# A minibinder for an LprI-like protein from Photobacterium

Target sequence: MKKLCLISGLLVSSSAMATAQTTKVDCDNAYTTIEINQCAENKFDAANQQLQQYLAQAIKQNSTDKQLIDAIKNAQKQWLQYQKEECNAVYTQWQQGTIRGVMALSCKLALTQQRTLTIWDNYLRPMDSSAAVLPKPVVDAY

Starting binder sequence: SLARLERGLEALERNPRDADALRDIGESIEELDRRGVMPSSALFRLADAVEPVDGIVAGFLRGIARAEDHEADGEFDFEAAMEFLIRRVER

In silico complex, binder last:
């Protein structure tokens, strides 16, 4: 009876370590579908962090114009719903194979990069030859 | 054939958006795969060449190449990956 309690403690520790380790995949050596999907999520997360940085800068540069800030935030809320639904449609299109998660994340990455470019073009592009506070973002799609 | 594959890879390395090169590479790799030869080095070159087009699909292609030496947790759909890339570059 006392031996089972020691095993239960090890299982709890293993579960916690496994959960933490699944977010830290070695993407230079990934070969399973689980690892590949996690690495694709990491690429999307990085692009999403860039979008948040550009949005924050756009809001900062317009800090005295509350109507514009509210409009930017409202457009971003609607764009996020568009991204979710569009890329769910891509997932549904490719649902017959192991690649479906990759396709959905590729969709999200591309839309996020395009959105970051739109934010930069509308709010962060210098009107003259001065240097931009944030560089023109790279968009993989053509 | 290996010659067709090499020509396709060279073309794609010069132009990552060369849809004809992508078709040539895809058909050549599938021919080799039907003969029981999955050319891992060609898959890594392909992944590197398409990285600027789609880094997520590039990672999937590298996963196929690596899975040759390991027990994979499923089958990878190479044909679907190539079709997706071709559609991307033809837009």

The target is a Photobacterium protein containing a lysozyme inhibitor LprI-like N-terminal domain. Its site combines a helical surface, including I36, K43, W94, I99, V102 and S106, with a loop around Y31 and a tail ending at Y142. The 91-residue binder meets it mainly through helices 4 and 5 and the intervening loop. Residues below belong to the binder unless marked as the target's.

All structures and binding effects are computed estimates, untested by experiment.

## The helical surface and its rim

Loop residue D54 hydrogen-bonds to target S106. Is D54S deleterious to binding?

Yes, it is predicted to be deleterious, and the variant has no reliable pose. Serine may be too short to keep the bond, or aspartate's charge may matter.

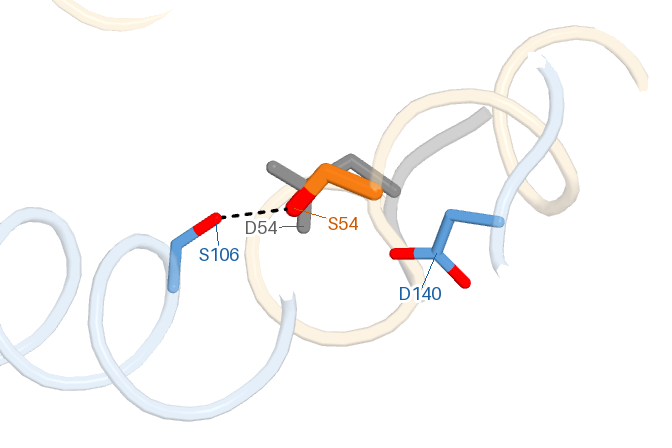
D54S near target S106 and D140, with the old side chain gray, the new one orange and target residues blue. Here and below, any dashes link polar atoms that lie close in one sampled model; the text goes by what most predictions agree on, which may be fewer bonds.

A80, in helix 5, rests against target W94. Before A80L goes on an order sheet, does it hurt binding?

No, it is predicted to be essentially neutral, and A80 stays. Leucine keeps target W94 and reaches target I99, but D73 loses contacts with target T32 and T33. Gains and losses may cancel.

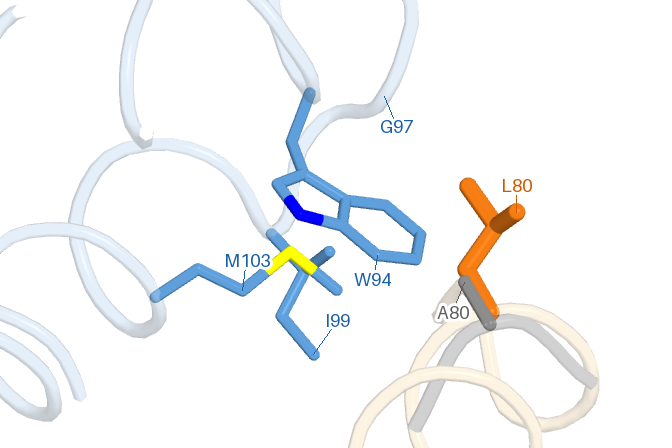
A80L with target W94, G97, I99 and M103.

In helix 4, G63 grazes target A30, Y31 and I36, and A67 grazes target Y31. Loop residue D73 hydrogen-bonds to target T33 and I34. Is G63I+A67I+D73N better, worse or a tie?

Far worse in the prediction, with no dependable pose. The isoleucines may crowd a close approach, though no single substitution can be blamed.

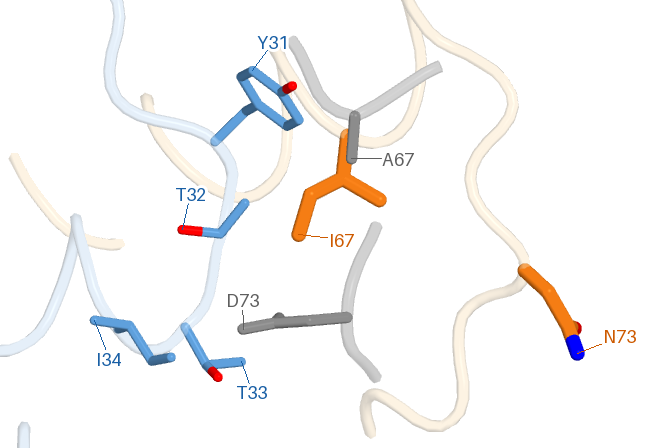
D73N and A67I, laid onto the earlier design's pose, with target Y31, T32, T33 and I34.

F60, in helix 4, lies against target I36, I99 and V102. Is F60Y deleterious?

No, it is predicted to be highly advantageous, and this becomes the best design so far. Tyrosine keeps the same partners. R17 gains target A141 and A72 gains target Y31, while D73 loses contacts with target T32 and T33. The ring still suits the hydrophobic patch, but the contacts do not explain why a hydroxyl helps so much.

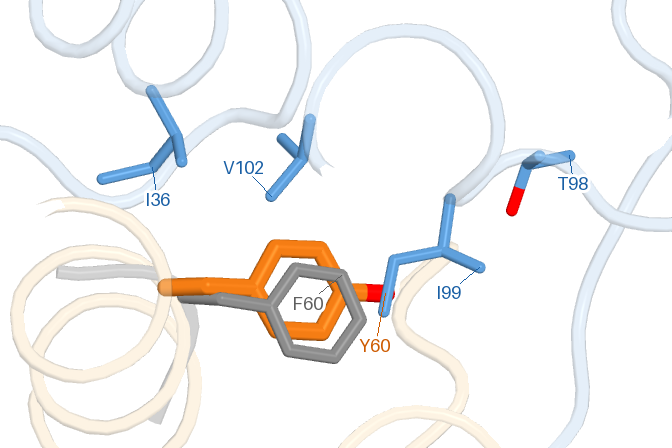
F60Y with target I36, T98, I99 and V102.

## Along binder helix 4

H70 leans on target Y31. Would ordering H70G mean sacrificing binding?

Yes, predicted binding suffers greatly, and the pose becomes uncertain. Glycine removes the ring that meets the tyrosine and may also loosen the helix.

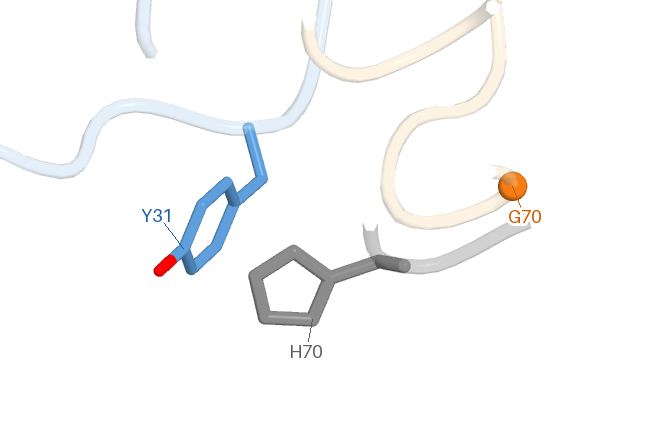
H70G beside target Y31.

Loop residue R17 contacts target A141 and Y142, H70 meets target Y31, and R87 in helix 5 meets target W94. Which tag fits R17F+H70L+R87K: better, worse or tie?

Worse, by a large predicted margin. F17 keeps target Y142 but loses the hydrogen bond to target A141, L70 has no lasting contact, and K87 only brushes target Q93. Losing histidine is a plausible cause given H70G, but it is not isolated here.

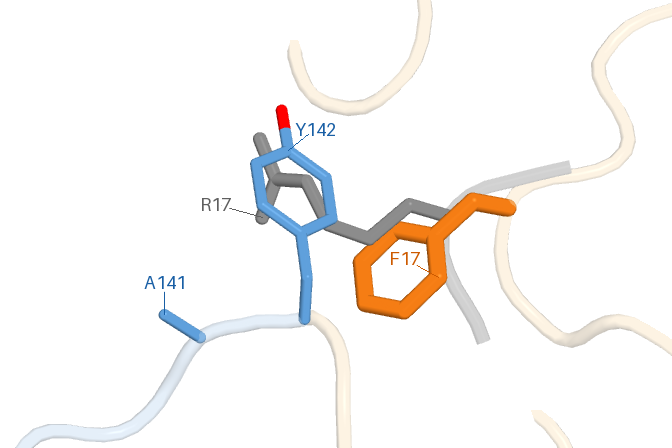
R17F beside target A141 and Y142.

I56 nestles among target A40, K43, V102, L105, S106 and L109. Is I56L deleterious?

No, it is neutral in the model, and I56 stays. Leucine keeps all these partners except target V102. Y60 gains a hydrogen bond to target T98, while E51 loses its salt bridge to target K43. The pocket seems to accept either similarly sized hydrophobic residue.

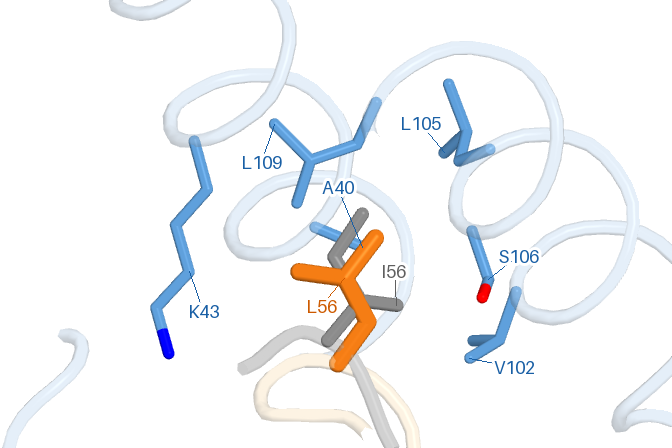
I56L among target A40, K43, V102, L105, S106 and L109.

P52, in helix 3, shares a backbone hydrogen bond with target A141, and Y60 covers the hydrophobic patch. R66 bonds to the target backbone at D28 and A30. Before P52M+Y60I+R66H is ordered, should we expect harm?

Yes, modelled binding suffers severely, and no trustworthy pose emerges. Isoleucine lacks tyrosine's ring and histidine lacks arginine's reach, so either could contribute, as could replacing proline.

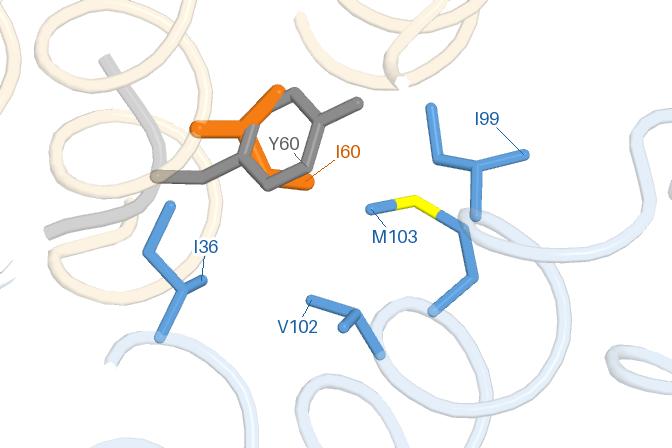
Y60I with target I36, I99, V102 and M103.

E68 has no persistent target contact, H70 meets target Y31, and F84 in helix 5 touches target W94, M103 and S106. Does E68W+H70I+F84G rank better, worse or level?

Far worse, by prediction, and its placement is unresolved. Removing rings from two separate patches probably costs too much packing, although the individual effects are unknown.

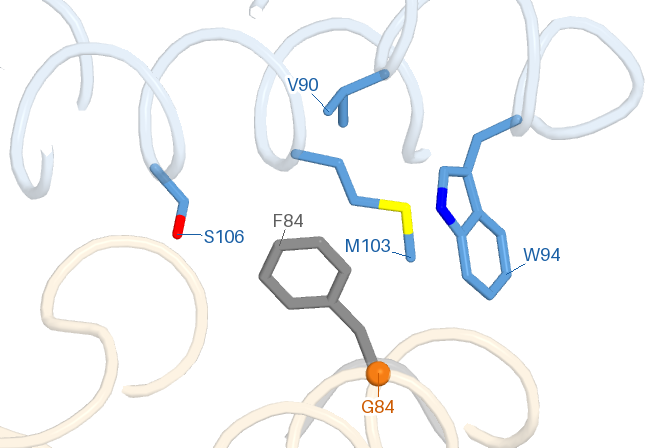
F84G, laid onto the earlier design's pose, with target V90, W94, M103 and S106.

## Around the target's Y31 loop

G55, in helix 4, skims target K43 and D140. Loop residue F76 contacts target Y31, T32, T33 and I36, while F84 contacts target W94, M103 and S106. Is G55S+F76Y+F84Y deleterious?

No, the computed effect is neutral, and the variant is not carried forward. S55 hydrogen-bonds to target D140, Y76 to the backbone of target Y31, and Y84 to target S106. Reduced packing at position 76 and lost contacts at R17 and E51 may offset these bonds.

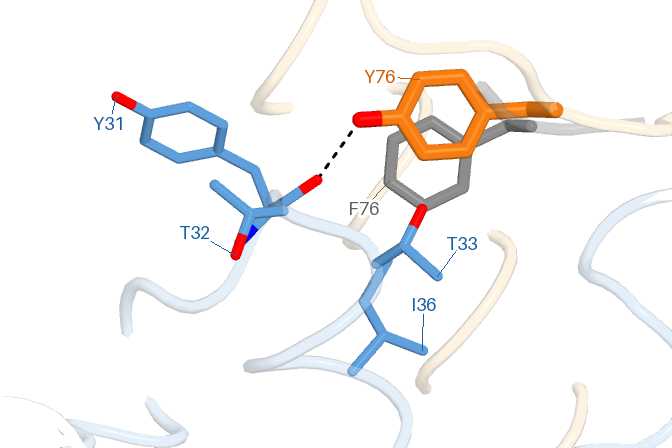
F76Y with target Y31, T32, T33 and I36.

D33 in helix 2 and G74 in the loop have no regular target partners, and G59 in helix 4 just reaches target I36. Would an order for D33W+G59Y+G74Q bring a weaker binder?

Yes, a much weaker one is predicted. Y59 contacts target C27, I36, C39 and K43, Q74 contacts target T32 and T33, and W33 remains unengaged. These added contacts do not explain the decline, though a large ring replacing glycine might strain the fit.

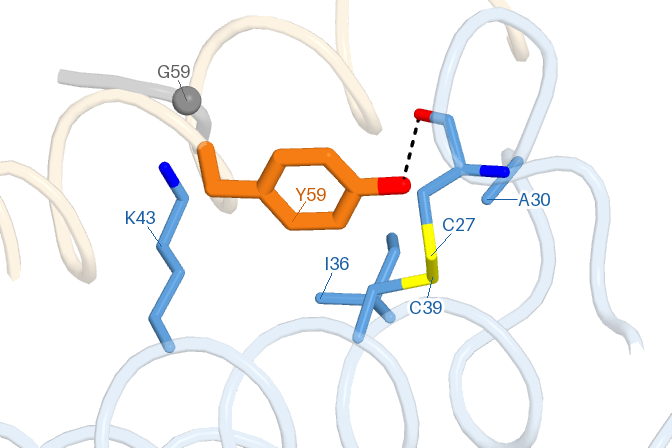
G59Y with target C27, A30, I36, C39 and K43.

Loop residue A72 sits against target Y31. Should A72I be tagged better, worse or tie?

Worse, according to the prediction. Isoleucine still touches target Y31, so the contacts offer no explanation. Its branched side chain may suit the loop less well.

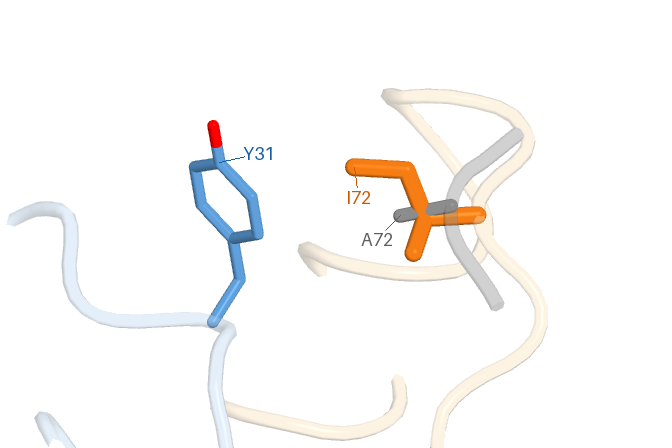
A72I beside target Y31.

Is A72W, which replaces the same alanine beside target Y31, deleterious?

Yes, it is computed to be deleterious. Tryptophan finds no stable contact, and R17 loses its packing against target Y142. Together, the two variants suggest that position 72 prefers a small side chain.

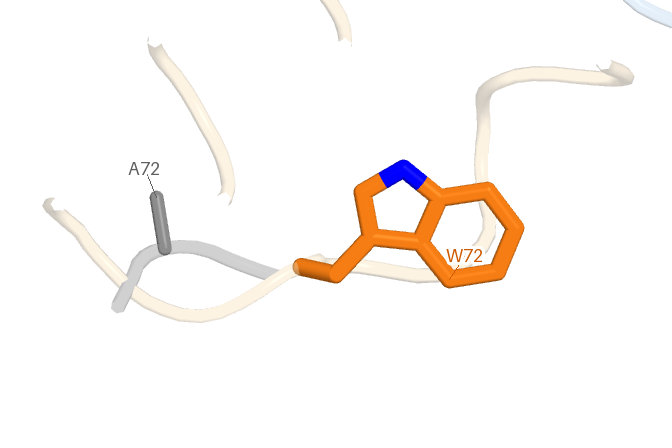
A72W, with the old binder laid onto the new pose and no target residue near enough to draw.

## Target K43 and the tail

E51, in helix 3, forms a salt bridge with target K43. Before E51L joins the order, does it hurt binding?

Yes, predicted binding suffers badly. Leucine only grazes target D140, and R66 loses its bond to target A30. Leucine cannot pair with lysine, but the bridge also disappears in the neutral I56L variant, so its loss is probably not the whole reason.

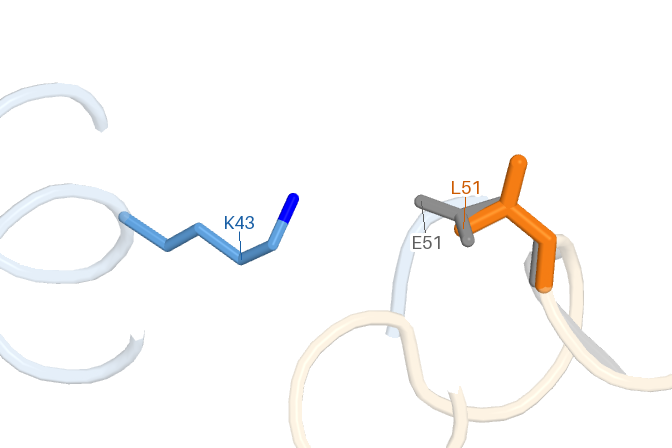
E51L beside target K43.

G55 lightly touches target K43 and D140. Is G55Y better, worse or tied?

Worse in the model. Tyrosine contacts target K43 and L109, and its backbone bonds to that lysine, while the E51 salt bridge disappears. The ring may be too bulky for this edge.

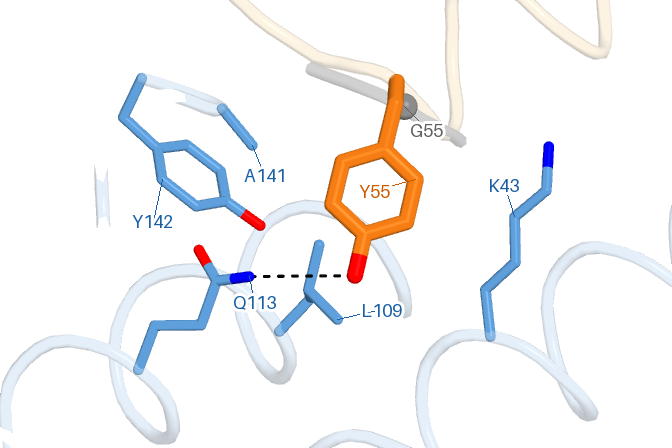
G55Y with target K43, L109, Q113, A141 and Y142.

E51 still pairs with target K43 in the best design so far. Is E51M deleterious?

Yes, strongly so in the prediction. Methionine has no consistent partner, and both R17 and P52 lose their bonds to target A141. Both hydrophobic replacements fare poorly, suggesting that charge or polarity matters here.

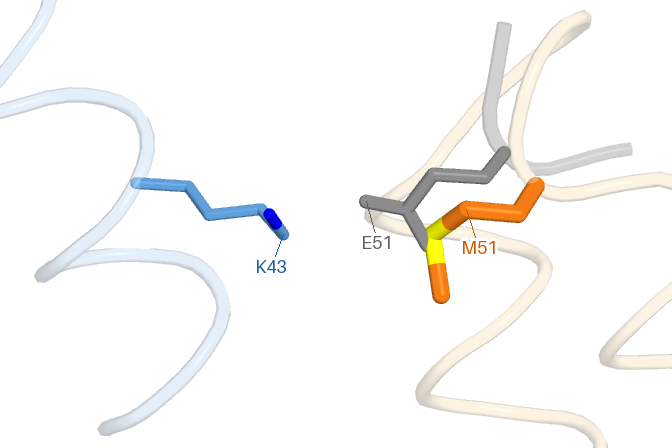
E51M beside target K43.

G55 makes only glancing contact with target K43 and D140. If G55S is ordered alone, should binding suffer?

No, it is predicted to help, and this becomes the best design so far. Serine hydrogen-bonds to target D140 through both backbone and side chain, and R88 gains target Y142. These gains apparently outweigh losing the E51 salt bridge and R17's packing against target A141. A small polar group seems to fit this edge.

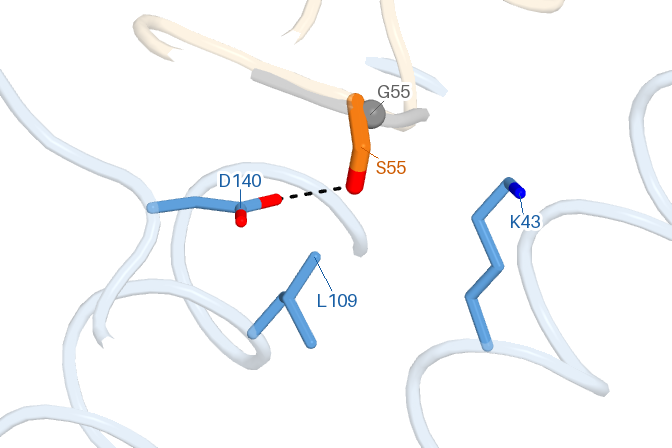
G55S with target K43, L109 and D140.

P52 bonds through its backbone to target A141, V57 in helix 4 brushes target M103 and S106, and G74 has no settled partner. Which tag suits P52T+V57M+G74E: better, worse or tie?

Better, by prediction, and all three are kept. T52 preserves the backbone bond, M57 reaches target I99, and E74 touches target T32 and hydrogen-bonds to target T33. E75, F76 and A80 lose contacts with target T98, T32 and W94, respectively. The new packing and bonds may outweigh those losses, but the credit cannot be divided.

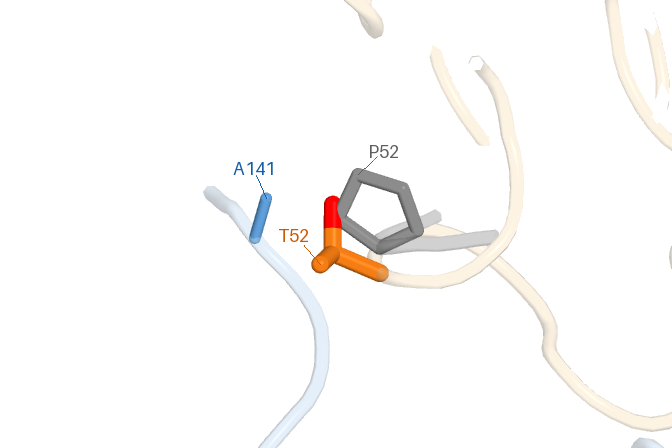
P52T beside target A141.

## The interface as a whole

The best design overall carries P52T+G55S+V57M+F60Y+G74E. It is predicted to bind far better than the start, with a confidently modelled interface.

Final sequence: SLARLERGLEALERNPRDADALRDIGESIEELDRRGVMPSSALFRLADAVETVDSIMAGYLRGIARAEDHEADEEFDFEAAMEFLIRRVER

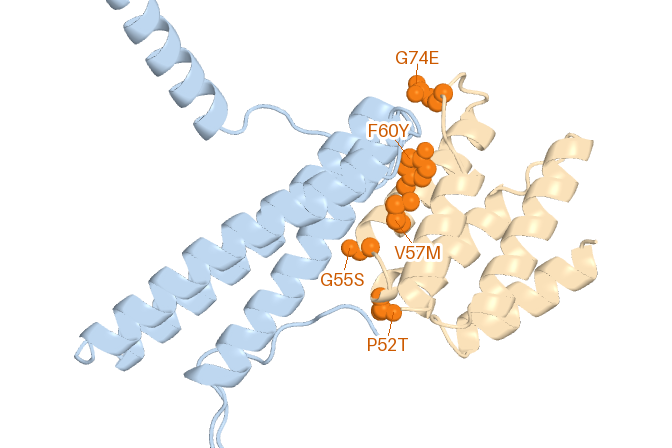
The final complex, with the target pale blue, the binder pale orange and side chains that differ from the start as orange spheres.

The predictions favor a hydrophobic center: isoleucine or leucine at 56, tyrosine at 60 against target I36, I99 and V102, and probably an aromatic ring at 84 beside target W94 and M103. Around it they favor aspartate at 54 for target S106 and histidine at 70 for target Y31. R66 and R17 hold the target's loop and tail in the model, though neither is varied alone.

Near target K43, the predictions prefer glutamate at 51 and serine at 55, even though neither is among the final model's main contacts. T52, M57 and E74 are supported only as a group. The changes to avoid are hydrophobic replacements at 51, bulk at 55 or 72, serine at 54 and loss of H70. Combined variants also suggest caution about enlarging G59, G63 or A67, where helix 4 runs close to the target.